# Antibody Fv variants against a RidA family protein

The target is a RidA family protein from a Verrucomicrobiota bacterium.

Target sequence: MYTNRSSAEEIWGQQARQALRNVQTAIEAAGGTLADIVALRIYMVNYKPEQADAVVSALREFFPEDGRPASTWIGVSTLAVSNFLIEIEATAVLE

Starting Fv, numbered sequentially along each chain: VH: QVQLKQSDAELVKPGASVKISCKASGYSFSRYPMHWVKQKPEQGLDWIGYIFIRKGTIKYNEKFKDKVTLTADKSSSTASMHLNSLTSEDSAVYFCKRYSVQLDYWGQGTTLTVSS VL: DILMTQSHKFMSTSVGDRVSITCKASQDVYGQVAWYQQKPGRSPKVLIYSAKQRHTGVPDRFTGSGSGTDFTLTISNVQSEDLTDYFCQQSFEVPYTFGVGTKLELK

Folding the sequences together gives this model.
């Protein structure tokens, strides 16, 4: 069973960007901004190195600056919804 | 509600310098990057750069780095763009904009006319 | 620098029609493309960000699509107020660059 590189990158990139959009929406609703995020936890189903570029690309879009939030990447066997490949948690300091 | 109010149109002579300002309200000014864009009449748009107080970063398009200096004053929520050694090629409308992916908001523009 | 090419400077359409405006990047930009509308004498207004995401308050007749290097803004059920200028921008790599624009005109 083969997944070509561009097809796999598109799926991971799409879900990573959606997860980060959800984070941005949530932090804005709490009265903060992306600049208030100090840490990220990134959960990836059956993580493999070739998937990292798509996720890094999404992080660059939302955090284009040097000194991006500290991030921990965690491989998991599955997520709560079986078709999700990625979930991103953020820790922010507000005030 | 977000507002970006830019300074008035400028008519200046070649060789002079000018400061174009952009006063922000309705959001946390220092916690978003402020971008600047140049538009010549009937032509495309050129991205100039951005300044981001919270991260302490300034980025320039290489073609403007010797022409433009970006500054920002947190206490007045005002971003400014200095253009030096003006020529007719600098005649344009200049926009500030707040940009962070889902958040994209433009000032009304400042017309700069450089004439002999 | 990444070149953003809009191959048509002008496109003619009629109210109620469907039109597609294209933008090609000189390299992969990983979907970091925005589409802007600009009416004469006014500042640009974002329609689409991240290639496919409609900005808040933008009517659903505006749709972004594409990936890799090829991106499309589709306007369904064109309205008279849509007969103006459209341009794309990439935000993947500094300097962020714009297409030269496409003017949508009444046929």
């Amino acid at each position: 069973m083969y997944t070509n590189r561009s097809s796999a990158e598109e799926i991971w990139g799409q879900q990573a960007r959606q997860a980060l959009r959800n984070v941005q929406t949530a932090i804005e609703a709490a009265g903060g901004t992306l600049a208030d995020i100090v840490a990220l936890r990134i959960y990836m189903v059956n993580y493999k190195p070739e998937q990292a570029d798509a996720v890094v690309s999404a992080l660059r879009e939302f955090f284009p600056e040097d000194g991006r939030p500290a991030s921990t990447w965690i491989g998991v066997s599955t997520l709560a919804v079986s078709n999700f490949l990625i979930e991103i948690e953020a820790t922010a300091v507000l005030e | 509600q977000v507002q970006l109010k830019q300074s008035d149109a400028e008519l200046v002579k070649p060789g002079a310098s000018v400061k174009i300002s952009c006063k922000a309200s309705g959001y946390s000014f220092s916690r978003y990057p402020m971008h600047w864009v140049k538009q010549k009449p009937e032509q495309g748009l050129d991205w100039i750069g951005y300044i981001f107080i919270r991260k302490g970063t300034i980025k320039y398009n290489e073609k403007f780095k010797d022409k433009v200096t970006l500054t920002a004053d947190k206490s007045s929520s005002t971003a400014s763009m200095h253009l030096n050694s003006l020529t007719s090629e600098d005649s344009a409308v200049y926009f500030c904009k707040r940009y962070s992916v889902q958040l994209d908001y433009w000032g009304q523009g400042t017309t700069l006319t450089v004439s002999s | 620098d990444i070149l953003m090419t809009q191959s048509h400077k002008f496109m003619s359409t009629s109210v109620g029609d469907r039109v597609s405006i294209t933008c090609k990047a000189s390299q992969d930009v990983y979907g970091q493309v925005a589409w802007y509308q600009q009416k004469p004498g006014r500042s640009p207004k974002v329609l689409i960000y991240s290639a496919k995401q409609r900005h808040t308050g933008v009517p659903d007749r505006f749709t972004g699509s594409g990936s890799g290097t090829d991106f499309t803004l589709t306007i369904s059920n064109v309205q008279s107020e849509d007969l103006t200028d459209y341009f794309c921008q990439q935000s993947f790599e500094v300097p962020y660059t714009f297409g030269v624009g496409t003017k949508l005109e009444l046929k």

All structures and binding effects described here are computed, not measured.

## Light-chain S50E and F92E

When S50E and F92E are modeled, the complex is strongly destabilized relative to the template, the best design so far (initially the starting Fv). Light-chain S50 originally hydrogen-bonds to target E61, and light-chain F92 rests against target R60. The candidate has no reliable pose, but repulsion from E61 and lost aromatic packing are plausible causes.

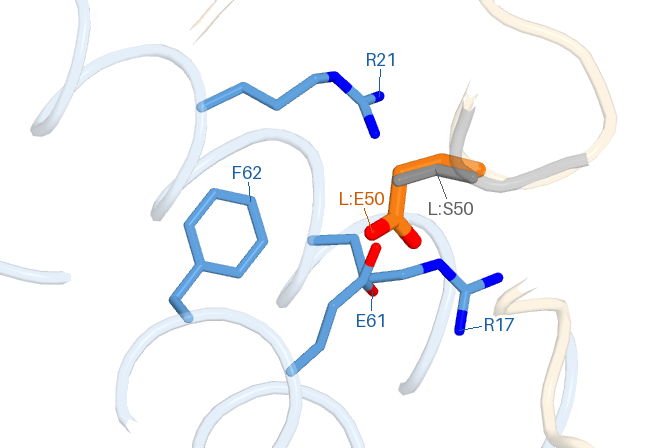
Light-chain S50E overlaid on the template pose near target R17, R21, E61 and F62, with the old side chain gray, the new orange and target residues blue. Dashes in these pictures mark polar contacts in a single prediction; only those that persist from model to model count as bonds in the text.

## Light-chain Y49F and Y96K

Compared with the template, the Y49F/Y96K candidate shows a large loss of predicted affinity. In the template, light-chain Y49 packs against target R21, while light-chain Y96 grazes target P64. Phenylalanine keeps the ring, making lysine the more drastic substitution, but no dependable structure shows which is responsible.

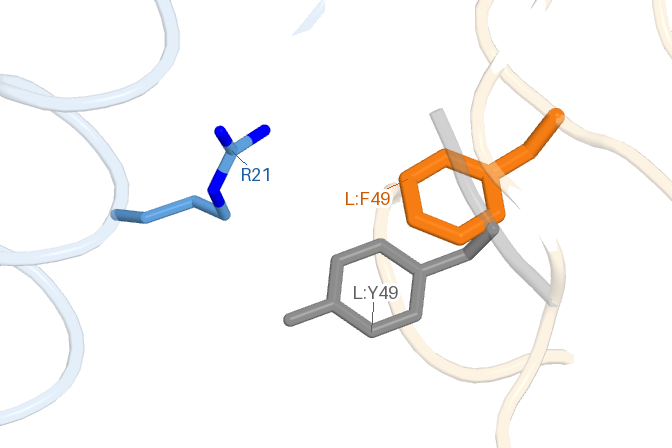
Light-chain Y49F beside target R21.

## Heavy-chain Y32R and light-chain S50T

Together, Y32R and S50T likely disfavor complex formation strongly. The original tyrosine hydrogen-bonds to target E28 and contacts T33, and the serine bonds to target E61. Removing the ring or branching the serine may disturb these fits, although the new contacts are uncertain.

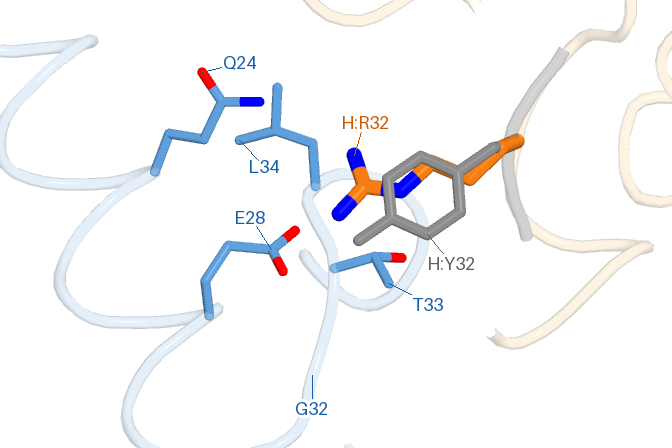
Heavy-chain Y32R overlaid on the template pose near target Q24, E28 and T33.

## Heavy-chain R31Y, R54M and V101I

This candidate behaves as a severely compromised binder in the model, with no credible placement. Both template arginines form salt bridges with target D36, and the valine contacts target E61 and F62. Losing the charge pairing could explain the result, as could crowding by isoleucine.

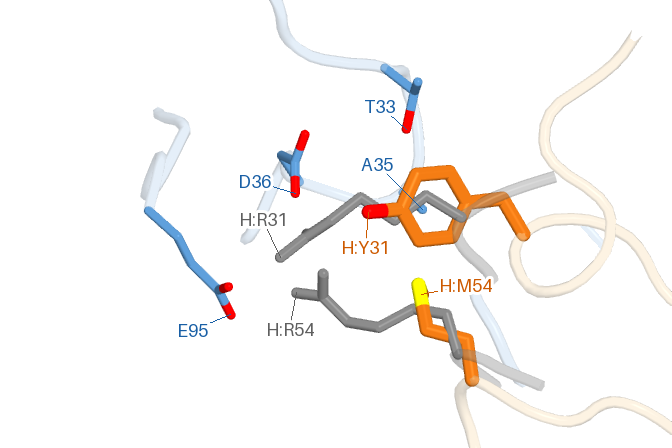
Heavy-chain R31Y and R54M near target T33, A35, D36 and E95.

## Heavy-chain S100N and Q102D, light-chain Q32R

For this candidate, predicted affinity declines sharply and the pose is unresolved. In the template, heavy-chain S100 and Q102 hydrogen-bond to target Q24, and light-chain Q32 touches target E61. Altered side-chain lengths may break those bonds, while arginine could meet target R60 as well as the complementary E61.

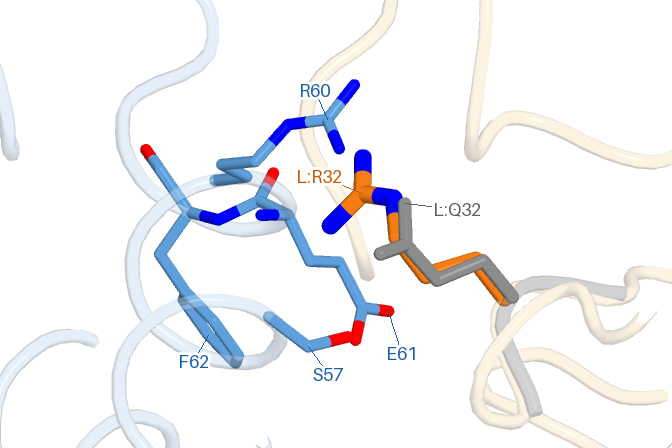
Light-chain Q32R overlaid on the template pose near target S57, R60 and E61.

## Heavy-chain S100T, light-chain Y49L and S50N

When these changes are modeled, the complex is greatly destabilized and its geometry uncertain. Heavy-chain S100 and light-chain S50 originally hydrogen-bond to target Q24 and E61, respectively. Larger replacements may fit poorly, and leucine lacks the aromatic face that light-chain Y49 offers target R21.

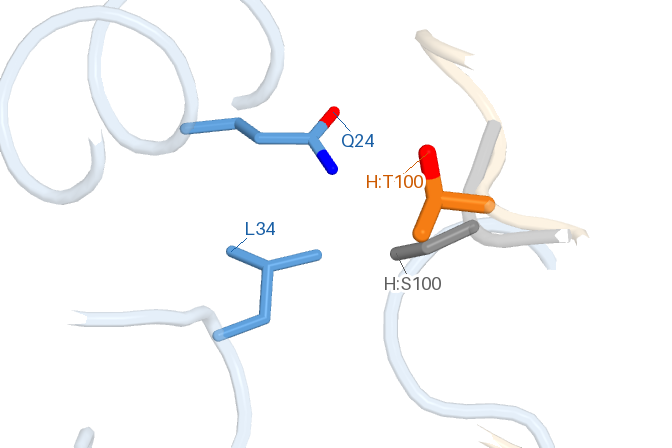
Heavy-chain S100T overlaid on the template pose near target Q24 and L34.

## Heavy-chain Y50T and light-chain Y49R

Relative to the template, the Y50T/Y49R candidate shows a steep loss of computed affinity and cannot be placed reliably. Threonine is probably too short to reproduce the tyrosine's packing and hydrogen bond with target E65. Arginine replaces a ring lying against target R21, inviting repulsion.

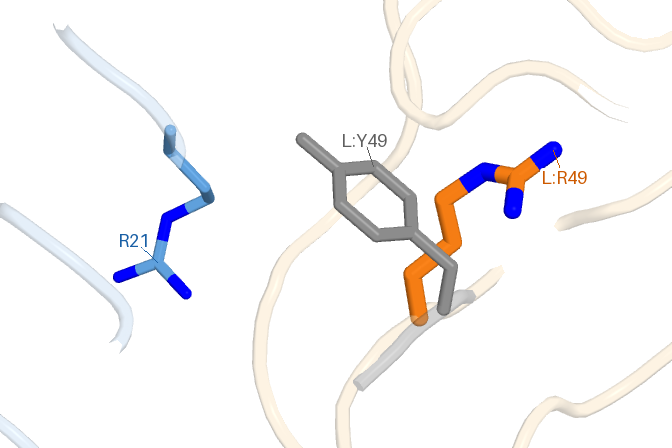
Light-chain Y49R overlaid on the template pose beside target R21.

## Heavy-chain Y32I and light-chain F92V

Y32I with F92V likely disfavors complex formation to a large degree. The original rings contact target T33 and R60, respectively. Smaller, branched side chains may cover these surfaces poorly, though no trustworthy pose confirms this. The starting Fv remains the template.

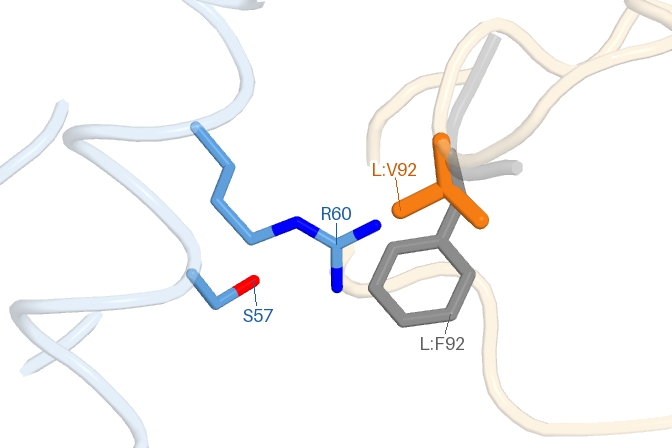
Light-chain F92V overlaid on the template pose near target S57 and R60.

## Light-chain Y30L, Q32L and V94S

Candidate Y30L/Q32L/V94S behaves as an improved binder in the model and becomes the template. Light-chain L30 packs along target D53, V56 and S57, trading the tyrosine's backbone hydrogen bond to target R17 for one to S57. Light-chain L32 reaches target R60 as well as E61. Light-chain S94 hydrogen-bonds to target E65, where valine has no persistent contact.

The leucines plausibly suit the nonpolar portions of this helix. However, the whole pose shifts, with heavy-chain P33 and F52 gaining target P64 and heavy-chain Y32 losing its bond to target E28, so no single change earns the credit.

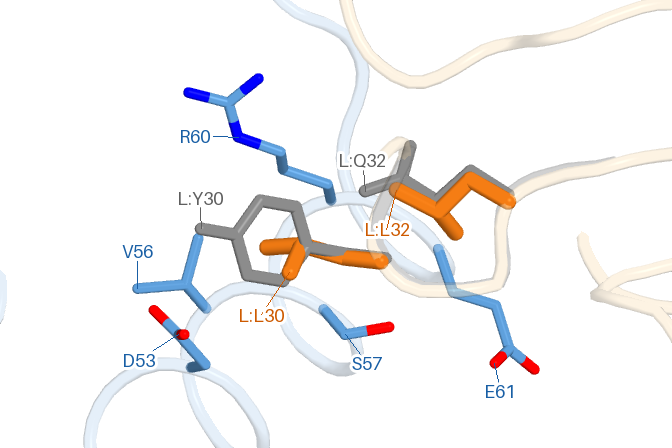
Light-chain Y30L and Q32L near target D53, V56, S57, R60 and E61, with the old binder overlaid on the new pose.

## Heavy-chain P33Y and light-chain L32W

For the P33Y/L32W candidate, predicted affinity falls steeply. The template's proline sits against target P64 and its leucine against target R60 and E61. Large rings may overfill these sites, although the resulting arrangement is undetermined.

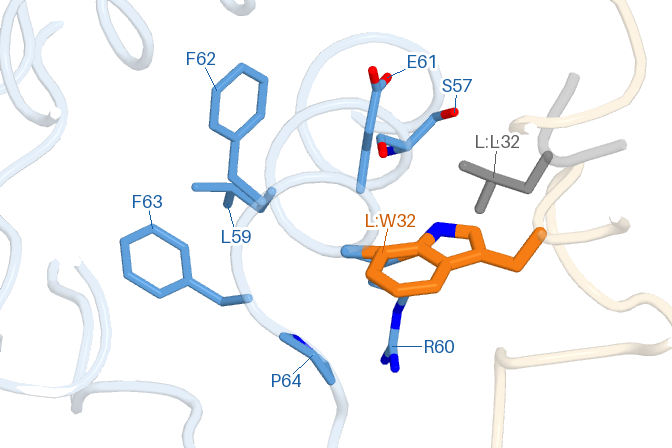
Light-chain L32W near target S57, R60, E61 and P64.

## Heavy-chain R54K and light-chain L32Q

When R54K and L32Q are modeled, the complex is severely destabilized and lacks a dependable pose. Heavy-chain R54 pairs with target D36 and hydrogen-bonds to the target V93 backbone, an arrangement lysine may not sustain. Restoring glutamine may also weaken packing against target R60.

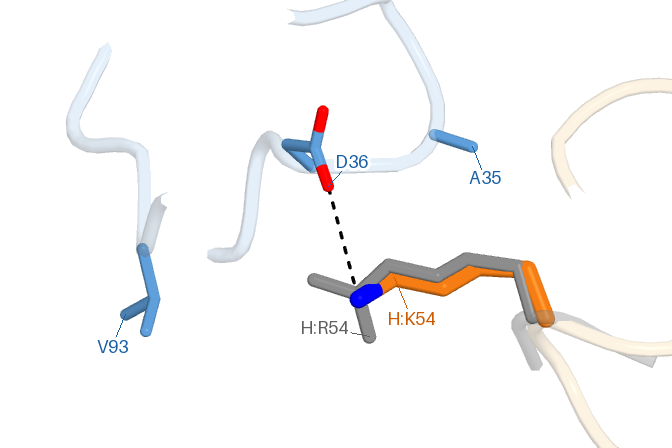
Heavy-chain R54K near target A35, D36 and V93.

## Heavy-chain Y50F, light-chain L30I and F92W

Compared with the template, this candidate shows a loss of predicted affinity. Light-chain I30 preserves the leucine's contacts, and light-chain W92 adds target V56. However, heavy-chain F50 lacks the hydroxyl that bonds to the target D66 backbone, and the light-chain S94 side chain loses its bond to target E65. These polar losses may outweigh the added packing.

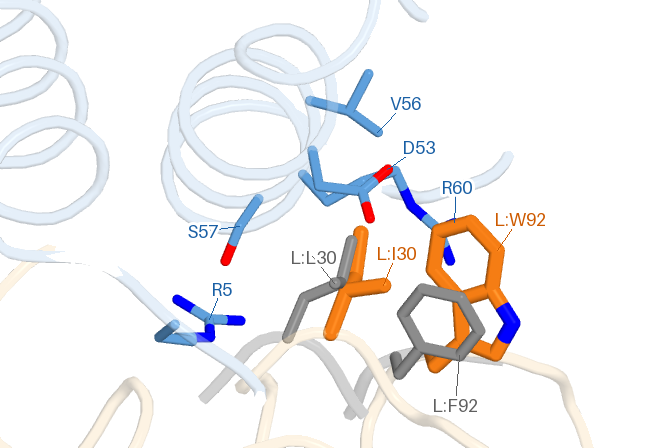
Light-chain L30I and F92W near target D53, V56, S57 and R60.

## Heavy-chain Y50R and Y99H, light-chain K52R

These changes likely disfavor complex formation. Heavy-chain R50 gains a salt bridge with target D66 but gives up the bond to its backbone. Heavy-chain H99 loses the tyrosine's bond to the target E61 backbone, and light-chain R52 loses the lysine's salt bridge with target E10. The new charge pair apparently does not compensate.

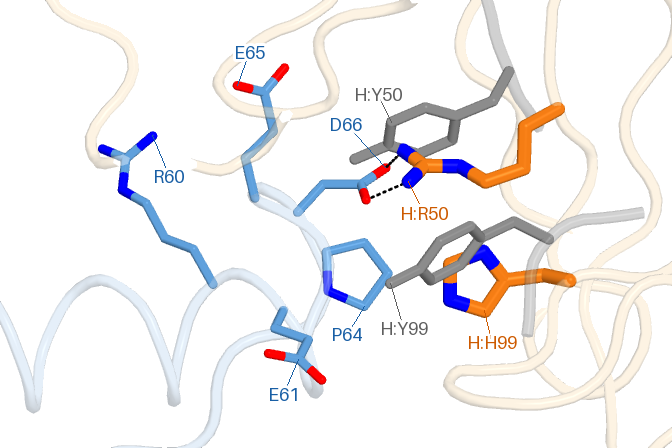
Heavy-chain Y50R and Y99H near target E61, P64, E65 and D66.

## Heavy-chain T57A and light-chain Q53Y

Candidate T57A/Q53Y is predicted to behave as an improved binder and becomes the template. Light-chain Y53 packs against target R17, which glutamine only brushes, consistent with the attraction between aromatic rings and arginine. Heavy-chain A57 still contacts target D66, while heavy-chain Y50 and K59 gain packing against target D66 and E65, respectively, perhaps because alanine leaves more room. Either change could drive the gain.

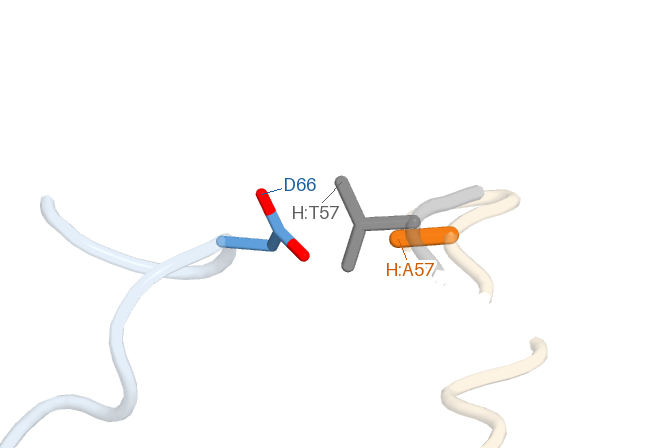
Heavy-chain T57A beside target D66.

## Heavy-chain R31K, light-chain Y53R and S94T

For this candidate, computed affinity declines. Heavy-chain K31 retains the salt bridge with target D36. Light-chain R53 brings positive charge close to target R17 and R21, and light-chain T94 loses the serine's hydrogen bonding to target E65. The light-chain changes therefore seem the likelier causes.

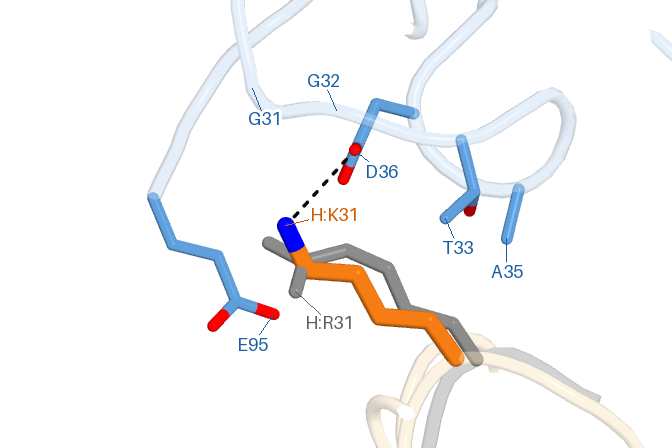
Heavy-chain R31K near target T33, A35 and D36.

## Heavy-chain F52V and K59D, light-chain F92G

When these changes are modeled, the complex is strongly destabilized, with no convincing pose. Heavy-chain K59 forms salt bridges with target E65 and D66, which aspartate would probably repel. Valine removes a ring contacting target A35 and P64, and glycine removes the ring against target R60.

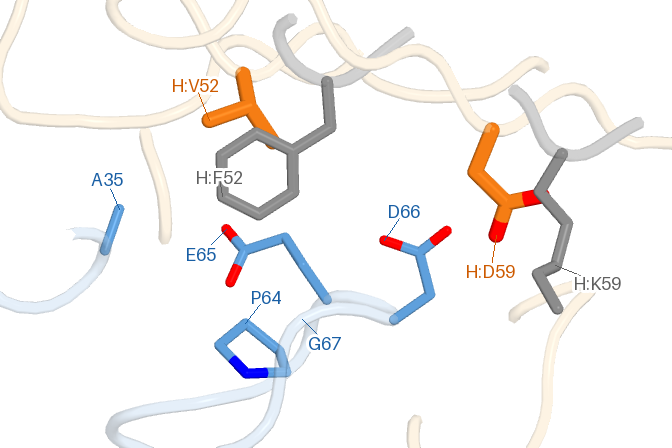
Heavy-chain F52V and K59D near target A35, P64, E65 and D66.

## Heavy-chain Y50F and K59L, light-chain F92M

Against the template, this candidate shows a large loss of predicted affinity, and its contacts cannot be assigned. The heavy-chain changes remove a hydroxyl and a positive charge that engage the target's E65–D66 loop, possibly leaving it short of polar partners. Methionine may also cover target R60 less well than phenylalanine.

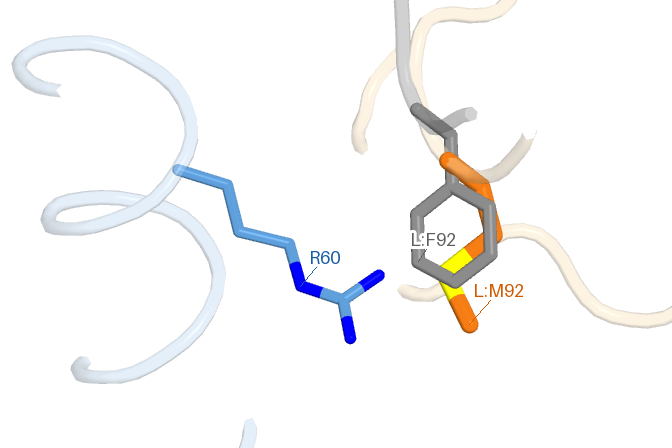
Light-chain F92M beside target R60.

## Heavy-chain R31K, Y99K and D104E

R31K, Y99K and D104E together likely favor complex formation and are carried forward. Heavy-chain K31 keeps contact with target T33 and the salt bridge to D36, but releases A35. Heavy-chain K99 replaces a tyrosine that skims target E61, and neither it nor heavy-chain E104 touches the target consistently. The contacts do not explain the gain.

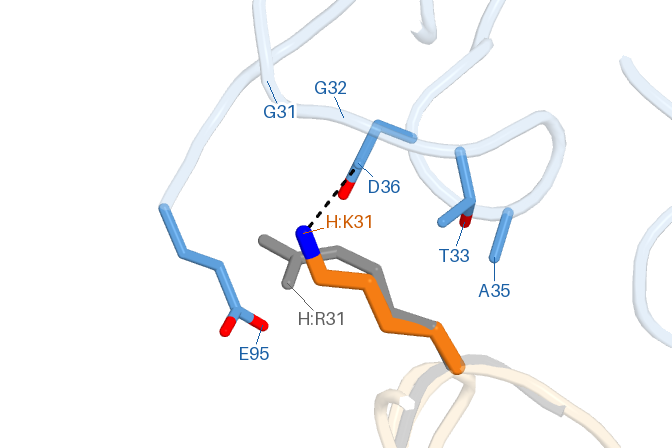
Heavy-chain R31K near target T33, A35 and D36.

## Final design and target preferences

The best design combines heavy-chain R31K, T57A, Y99K and D104E with light-chain Y30L, Q32L, Q53Y and V94S. Its predicted binding is far better than that of the starting Fv, and its interface is modeled with confidence.

Final Fv: VH: QVQLKQSDAELVKPGASVKISCKASGYSFSKYPMHWVKQKPEQGLDWIGYIFIRKGAIKYNEKFKDKVTLTADKSSSTASMHLNSLTSEDSAVYFCKRKSVQLEYWGQGTTLTVSS VL: DILMTQSHKFMSTSVGDRVSITCKASQDVLGLVAWYQQKPGRSPKVLIYSAKYRHTGVPDRFTGSGSGTDFTLTISNVQSEDLTDYFCQQSFESPYTFGVGTKLELK

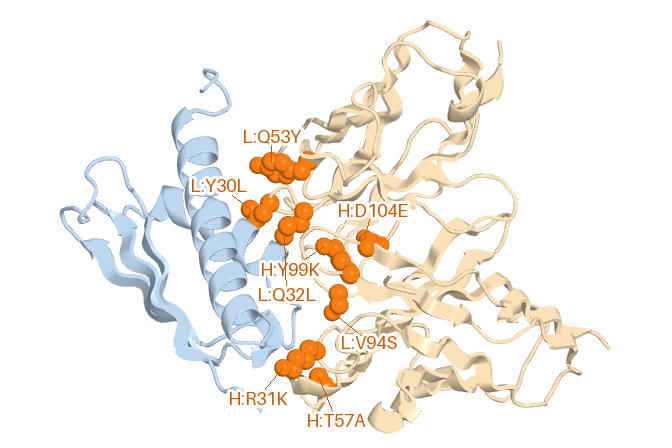
The final complex, with the target pale blue, the binder pale orange and side chains that differ from the start as orange spheres.

Because every candidate combines changes, preferences at individual positions are inferences. Around target D36, the predictions favor positive charge: lysine or arginine at heavy-chain 31 and arginine at heavy-chain 54. At the target's P64–D66 loop, they favor packing from heavy-chain P33, F52 and a small A57, hydroxyls at heavy-chain Y50 and light-chain S94, and the charge of heavy-chain K59.

Along the target's D53–F62 helix, the predictions favor leucines at light-chain 30 and 32, phenylalanine at light-chain 92, and a small hydrogen-bond donor at light-chain 50. Elsewhere, they favor aromatic light-chain Y53 against target R17, basic light-chain K52 beside target E10, and polar heavy-chain Q102 at target Q24.

The predictions disfavor combinations that place acids near target E61, E65 or D66, put arginine against target R17 or R21, strip polar partners from the acidic loop, or introduce large rings at heavy-chain 33 and light-chain 32.